User: The target is a CoA-binding domain-containing protein: MIERVVRGMRTVAVVGASASPDRPSHQVARYLLDRGVDVVAVNPNLDELFGRPAYPTLLALPGPVDVVDVFRRPEAVPTIAEQAVALGAGALWLQFGVISEEGARIAAEGGLDVVVDRCLKVEHALLR

The starting binder is a nanobody: QVQLVESGGGLVQAGGSLRLSCAASGFTFPILQMAWYRQAPGKEREWVAAINVKTGYIRYADSVKGRFTISRDNAKNTVYLQMNSLKPEDTAVYYCNVISISDADVFSRYWGQGTQVTVSA

Predicted structure:
Amino acid sequence: MIERVVRGMRTVAVVGASASPDRPSHQVARYLLDRGVDVVAVNPNLDELFGRPAYPTLLALPGPVDVVDVFRRPEAVPTIAEQAVALGAGALWLQFGVISEEGARIAAEGGLDVVVDRCLKVEHALLR
Amino acid sequence: QVQLVESGGGLVQAGGSLRLSCAASGFTFPILQMAWYRQAPGKEREWVAAINVKTGYIRYADSVKGRFTISRDNAKNTVYLQMNSLKPEDTAVYYCNVISISDADVFSRYWGQGTQVTVSA
């Protein structure tokens, strides 16, 4: 499953993206963008990231994405999962330490692939 | 009052076709997604197909890709599932599902009563 998600991802929404270079969400977003992935930042406190528009929520995106990559506290994950299902995402990816059984269940029941407690940058690098 | 009314189920031989309909009414908040789920006897309910209302983006479960087609009538808030090349494994109660969002950004899921599909060998 992980290999299929990583090899097939062309558009990734980074939920909790940050303008601060010392934040993991910034570093993963930069890494993916540098490798030709179409990265979309989702954070209500950003207007842009890396010269591209940022969006306040997943529901504001102009279209679906292949992966919803989550850097948020676990209690936020169920709502993000509902948004990902409604958007029509292919996968919900919960980064290191982001563990929500309810959120994972919502996404899986909505037909998404679910990855928990893994880093998308790490997994992408391992498959090069 | 929100209502989801499924129709179109029945008994069909393997290889046959059925078209399911779900009419949604009574929604005062935006509908975000309309979807079909199914539940076979003794199994958990599983997702089959979904359509995003805003963008028209469509997803299918792997088990039905190429055989089932989801579509929506924008004017009538009705979602359809065209089921072709039916197999005995497709035997289930099929449920319409709708996701909406309230003014307070609260997501709600709505379920129909279900319609039985039985595929005989």

Where do they meet?

Advisor: On target helices bearing L59, E82 to L87, E109 and G110, and loops around P64, G88 and G111. The nanobody uses all three CDRs plus its framework: Y37 hydrogen-bonds to the backbone of target E109, and W47 covers target G110 and G111. Numbering is sequential along each chain, not by antibody convention. Every structure and binding effect here is a computational prediction, not a measurement.

User: The first variant combines L32A and R59K in the binder. Predict the consequence for target engagement.

Advisor: L32 in CDR1 rests against target L59 and A86. Binder R59 in CDR2 meets target G88 and hydrogen-bonds to the G110 backbone. Engagement is predicted to be far weaker. No reliable pose emerges, and neither substitution can be blamed separately. The starting sequence remains the working design.

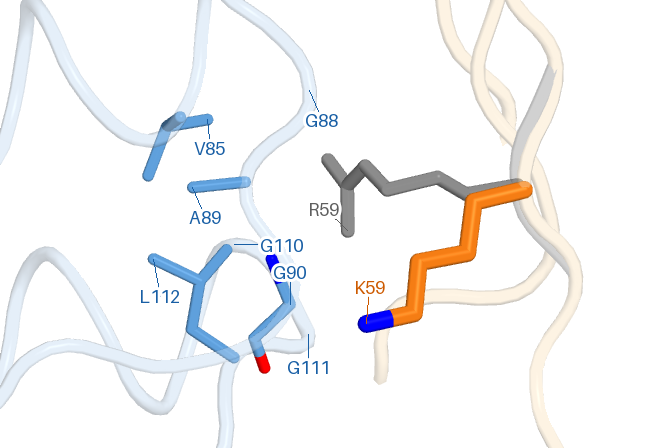
R59K is overlaid on the earlier pose near target G88 and G110, with the old side chain gray, the new one orange and target residues blue. Each close-up shows one of several predicted models, with close polar atoms joined by dashes; the discussion ignores those that don't recur across predictions.

User: Which better describes R59T with I101L: a stronger binder than the working design, or a weaker one?

Advisor: The same arginine is replaced, along with a CDR3 isoleucine that grazes target L59. The prediction is a much weaker binder, with no dependable placement. Threonine may be too short to reach the target backbone, but the two effects are entangled.

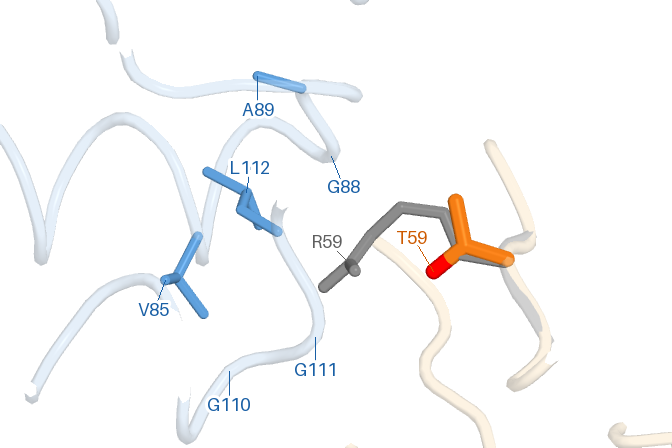
R59T is superimposed on the earlier pose beside target G88, G110 and G111.

User: Can Q33Y with F107Y out-bind the working design?

Advisor: Q33 in CDR1 touches target V85 and A86, while F107 in CDR3 lies against target L59, E82 and Q83. No, the variant is predicted to fall far short. Its placement is uncertain; either tyrosine might crowd the helix.

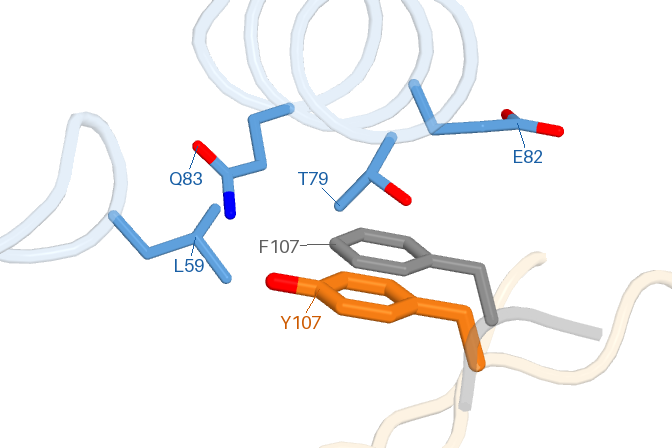
F107Y is laid onto the earlier pose near target L59, E82 and Q83.

User: Would I101L alone make the binder better?

Advisor: Only the isoleucine brushing target L59 changes. Probably not; it looks far worse, without a convincing pose. So faint a contact does not explain the loss; perhaps isoleucine's branching helps shape CDR3.

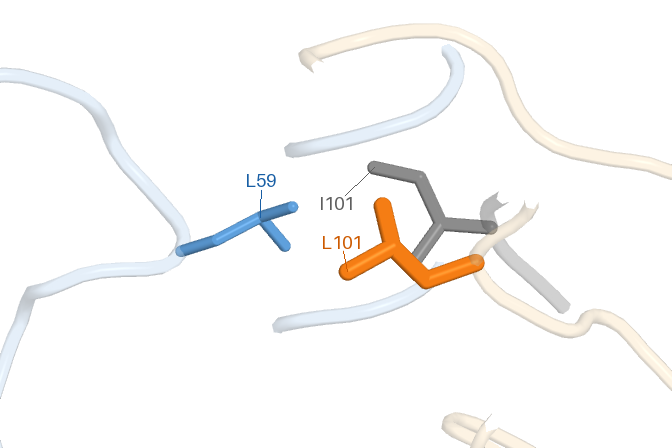
I101L is overlaid on the earlier pose beside target L59.

User: Would R109H strengthen how the binder grips the target?

Advisor: R109 in CDR3 forms a salt bridge with target E82. Yes, predicted binding strengthens greatly, and R109H enters the working design. Histidine hydrogen-bonds to the same glutamate, and its compact ring may fit there better than a long, flexible arginine.

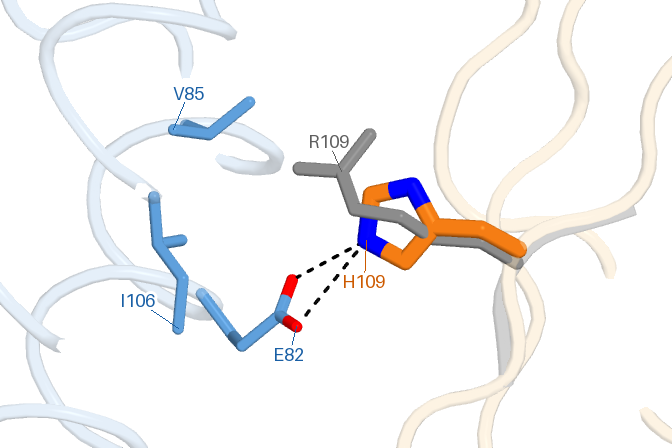
R109H is shown with target E82, V85 and I106.

User: What's the binding verdict on Y57S?

Advisor: Y57 in CDR2 leans on target P64 and G88. Unfavorable: much weaker predicted binding. No clear pose forms, plausibly because serine leaves these loops without an aromatic ring to cover them.

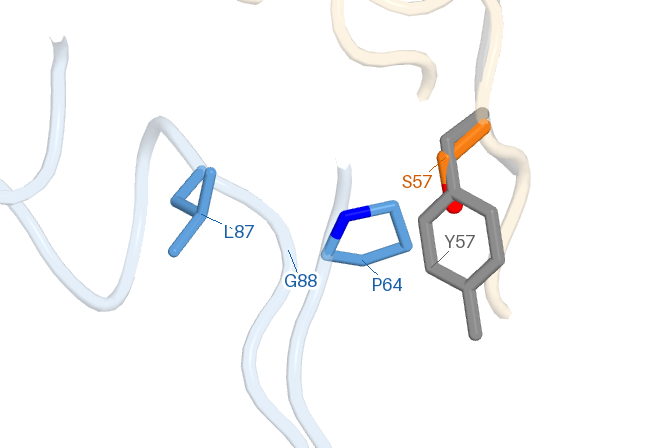
Y57S is superimposed on the earlier pose near target P64, L87 and G88.

User: Predict the consequence of F107W for target engagement.

Advisor: Binder F107 sits against target L59, E82 and Q83. Probably far weaker engagement. The variant has no settled placement, and the larger indole may not fit against the helix.

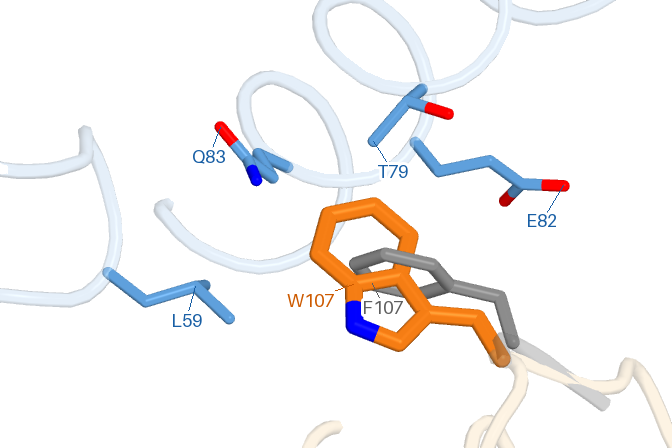
F107W is laid onto the earlier pose beside target L59, E82 and Q83.

User: Is the K54I variant a stronger binder than the working design, or a weaker one?

Advisor: K54 in CDR2 only skims target L59 and L61. A far weaker one is predicted, with no trustworthy pose. Those slight contacts do not explain it, though this position may need a long, polar side chain.

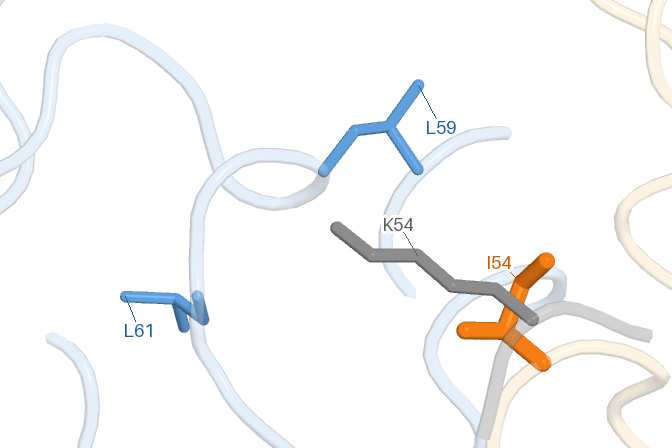
K54I is shown near target L59 and L61.

User: Can the Q33R variant out-bind the working design?

Advisor: Binder Q33 currently rests on target A86. Yes, it is predicted to, and Q33R joins R109H in the working design. Arginine lies along target V85 and A86 and hydrogen-bonds to the G110 backbone. Its length probably lets it reach a carbonyl exposed at the helix end.

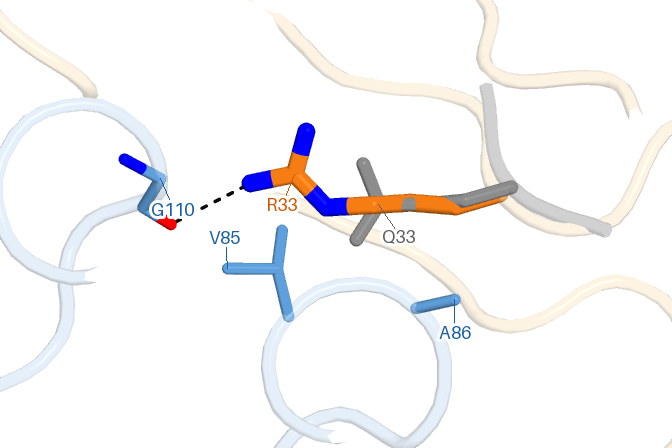
Q33R is shown with target V85, A86 and G110.

User: Would Y57K with R59G make the binder better?

Advisor: Binder Y57 covers target P64 and G88, while binder R59 now meets target G88 and A89 and hydrogen-bonds to the G111 backbone. Probably not; it looks far worse. No reliable pose remains, perhaps because two sets of loop contacts go at once, though their shares cannot be separated.

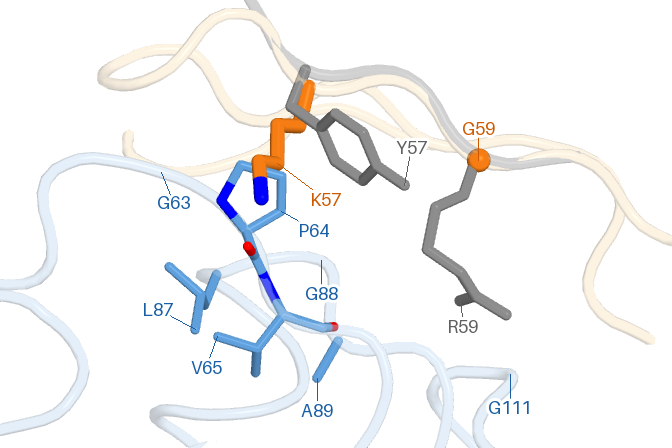
Y57K and R59G are overlaid on the earlier pose near target P64, G88, A89 and G111.

User: Would I99R strengthen the grip?

Advisor: I99 in CDR3 lightly touches target V85. No, the predicted grip weakens sharply, and the placement becomes uncertain. A long, charged side chain may be hard to accommodate beside that nonpolar patch.

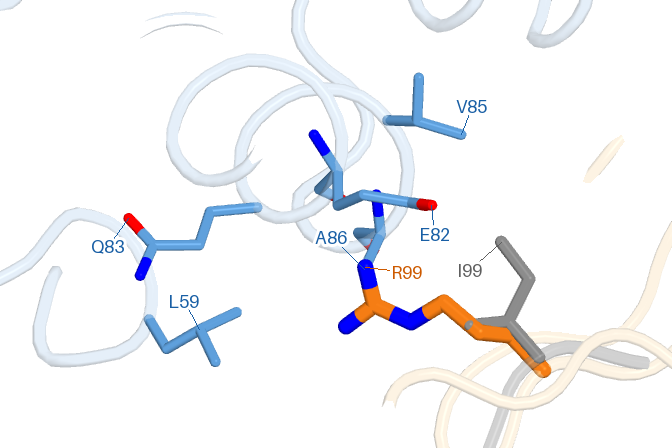
I99R is superimposed on the earlier pose near target E82, V85 and A86.

User: What's the binding verdict on Y57M?

Advisor: This again replaces the ring on target P64 and G88. Unfavorable: weaker predicted binding. Methionine keeps P64 but loses G88, suggesting that it covers the loops less well. Binder N52 gains a hydrogen bond to the target L87 backbone, but binder R33 loses target A86, and binder R59 trades target G88 and its G111 hydrogen bond for contact with G90.

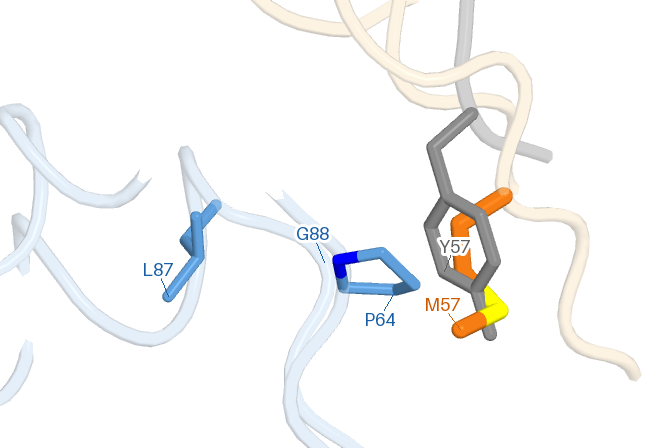
Y57M is shown beside target P64, L87 and G88.

User: Predict the consequence of R59I for target engagement.

Advisor: Binder R59 lies on target G88 and A89 and bonds to the G111 backbone. Probably far weaker engagement, with no dependable pose. Isoleucine lacks arginine's reach and side-chain hydrogen-bond donors, both of which likely suit this glycine-rich surface.

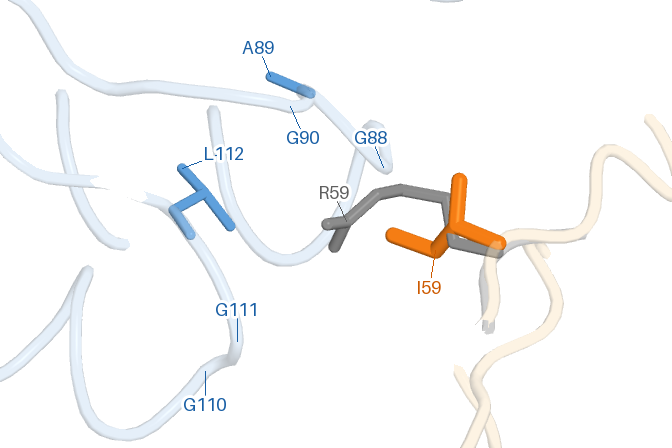
R59I is laid onto the earlier pose near target G88, A89 and G111.

User: Which better describes H109N: stronger than the working design, or weaker?

Advisor: Binder H109 hydrogen-bonds to target E82. Far weaker, by prediction. Asparagine holds no steady contact, perhaps being too short to reach the glutamate. Elsewhere, binder N52 bonds to the target L87 backbone, binder T55 meets target G63, and binder R59 shifts from target G88 and A89 to G90.

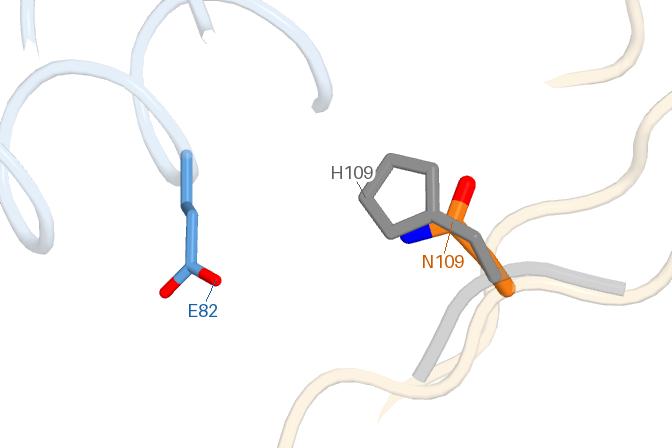
H109N is shown with target E82.

User: Can the F107H variant out-bind the working design?

Advisor: Binder F107 now contacts target E82 and Q83. No, it is predicted to fall well short, with no convincing placement. The smaller, more polar ring may sit less well on the carbon portions of those side chains.

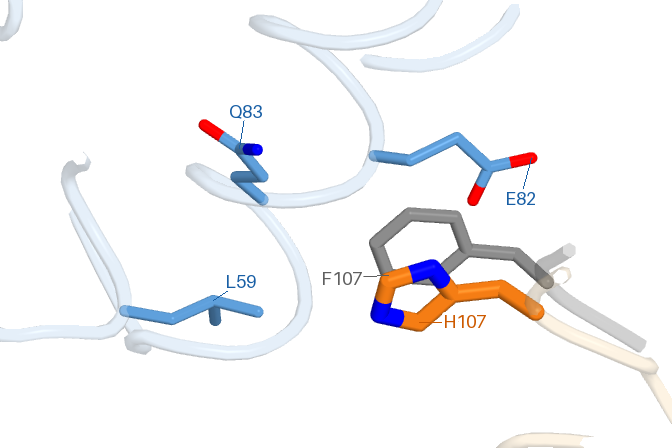
F107H is overlaid on the earlier pose beside target L59, E82 and Q83.

User: Would T55Y make the binder better?

Advisor: T55 in CDR2 just grazes target P62. Probably not; it looks about unchanged, so the working design keeps threonine. Tyrosine touches target P62, G63 and L87 and hydrogen-bonds to the L61 backbone. The contacts do not explain why these additions bring no gain.

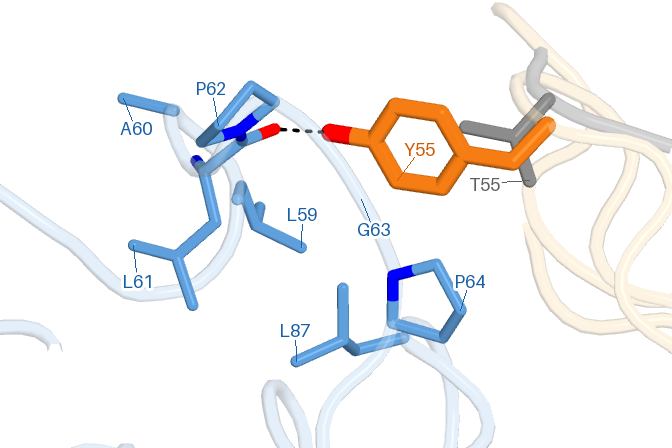
T55Y is shown among target L61, P62, G63 and L87.

User: Would T55F with Y57S strengthen how the binder grips the target?

Advisor: Binder T55 brushes target P62, and binder Y57 covers target P64 and G88. Yes, predicted binding strengthens, and both substitutions are kept. F55 spreads over target P62, G63, P64 and L87, while S57 only skims P64 and L87. Binder N52 gains packing and a backbone hydrogen bond with target L87, and binder K54 bonds to the target L59 backbone. Binder R33 loses target A86, and binder R59 loses target G88.

Since Y57S alone fares badly in an earlier working design, F55 plausibly takes over the ring's job on this loop. No variant isolates T55F, however, so the credit belongs to the pair.

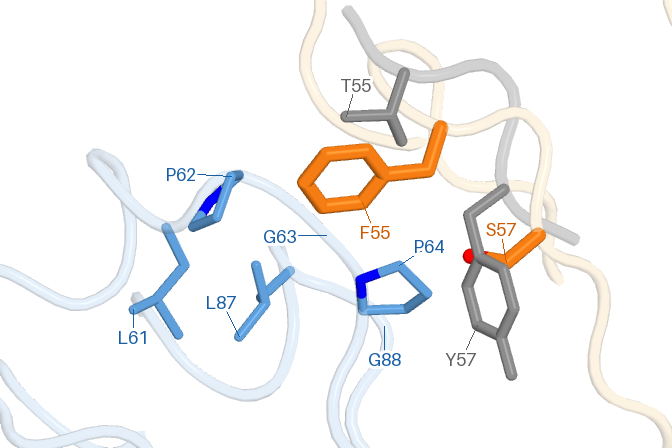
T55F and Y57S are shown with target P62, G63, P64 and L87.

User: Which design comes out best overall?

Advisor: The one carrying Q33R, T55F, Y57S and R109H, predicted to bind far better than the start, with a confidently modelled interface: QVQLVESGGGLVQAGGSLRLSCAASGFTFPILRMAWYRQAPGKEREWVAAINVKFGSIRYADSVKGRFTISRDNAKNTVYLQMNSLKPEDTAVYYCNVISISDADVFSHYWGQGTQVTVSA

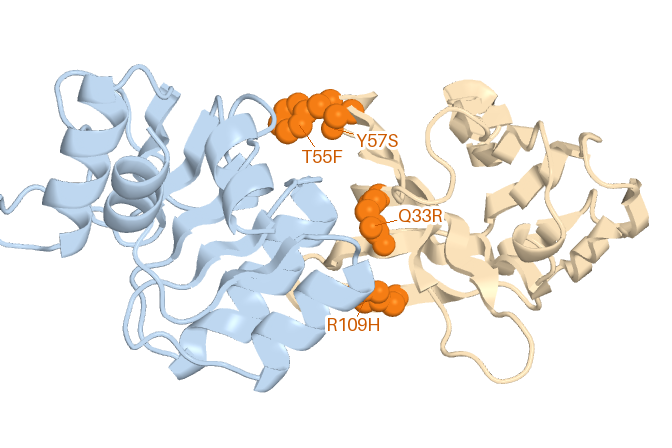
The whole final complex is shown with the target pale blue, the binder pale orange and the side chains that differ from the start as orange spheres.

User: What does this target want from a binder?

Advisor: The predictions favor hydrogen-bond donors aimed at exposed target backbone: binder R33 to target G110, Y37 to E109, N52 to A86 and L87, and K54 to L59 and L61. They also favor rings on the surface, with binder W47 over target G110 and G111, and an aromatic near target P64, best supplied by binder F55 paired with S57. Beside target E82, they prefer histidine at binder 109 and phenylalanine at 107. Binder L32 rests on target A86, and binder R59 on target G90.

They argue against replacing binder R59, swapping F107 for tryptophan or histidine, or removing Y57 without another ring nearby. Even the lightly contacting binder positions deserve care, since K54I, I99R and I101L each bring a large predicted loss.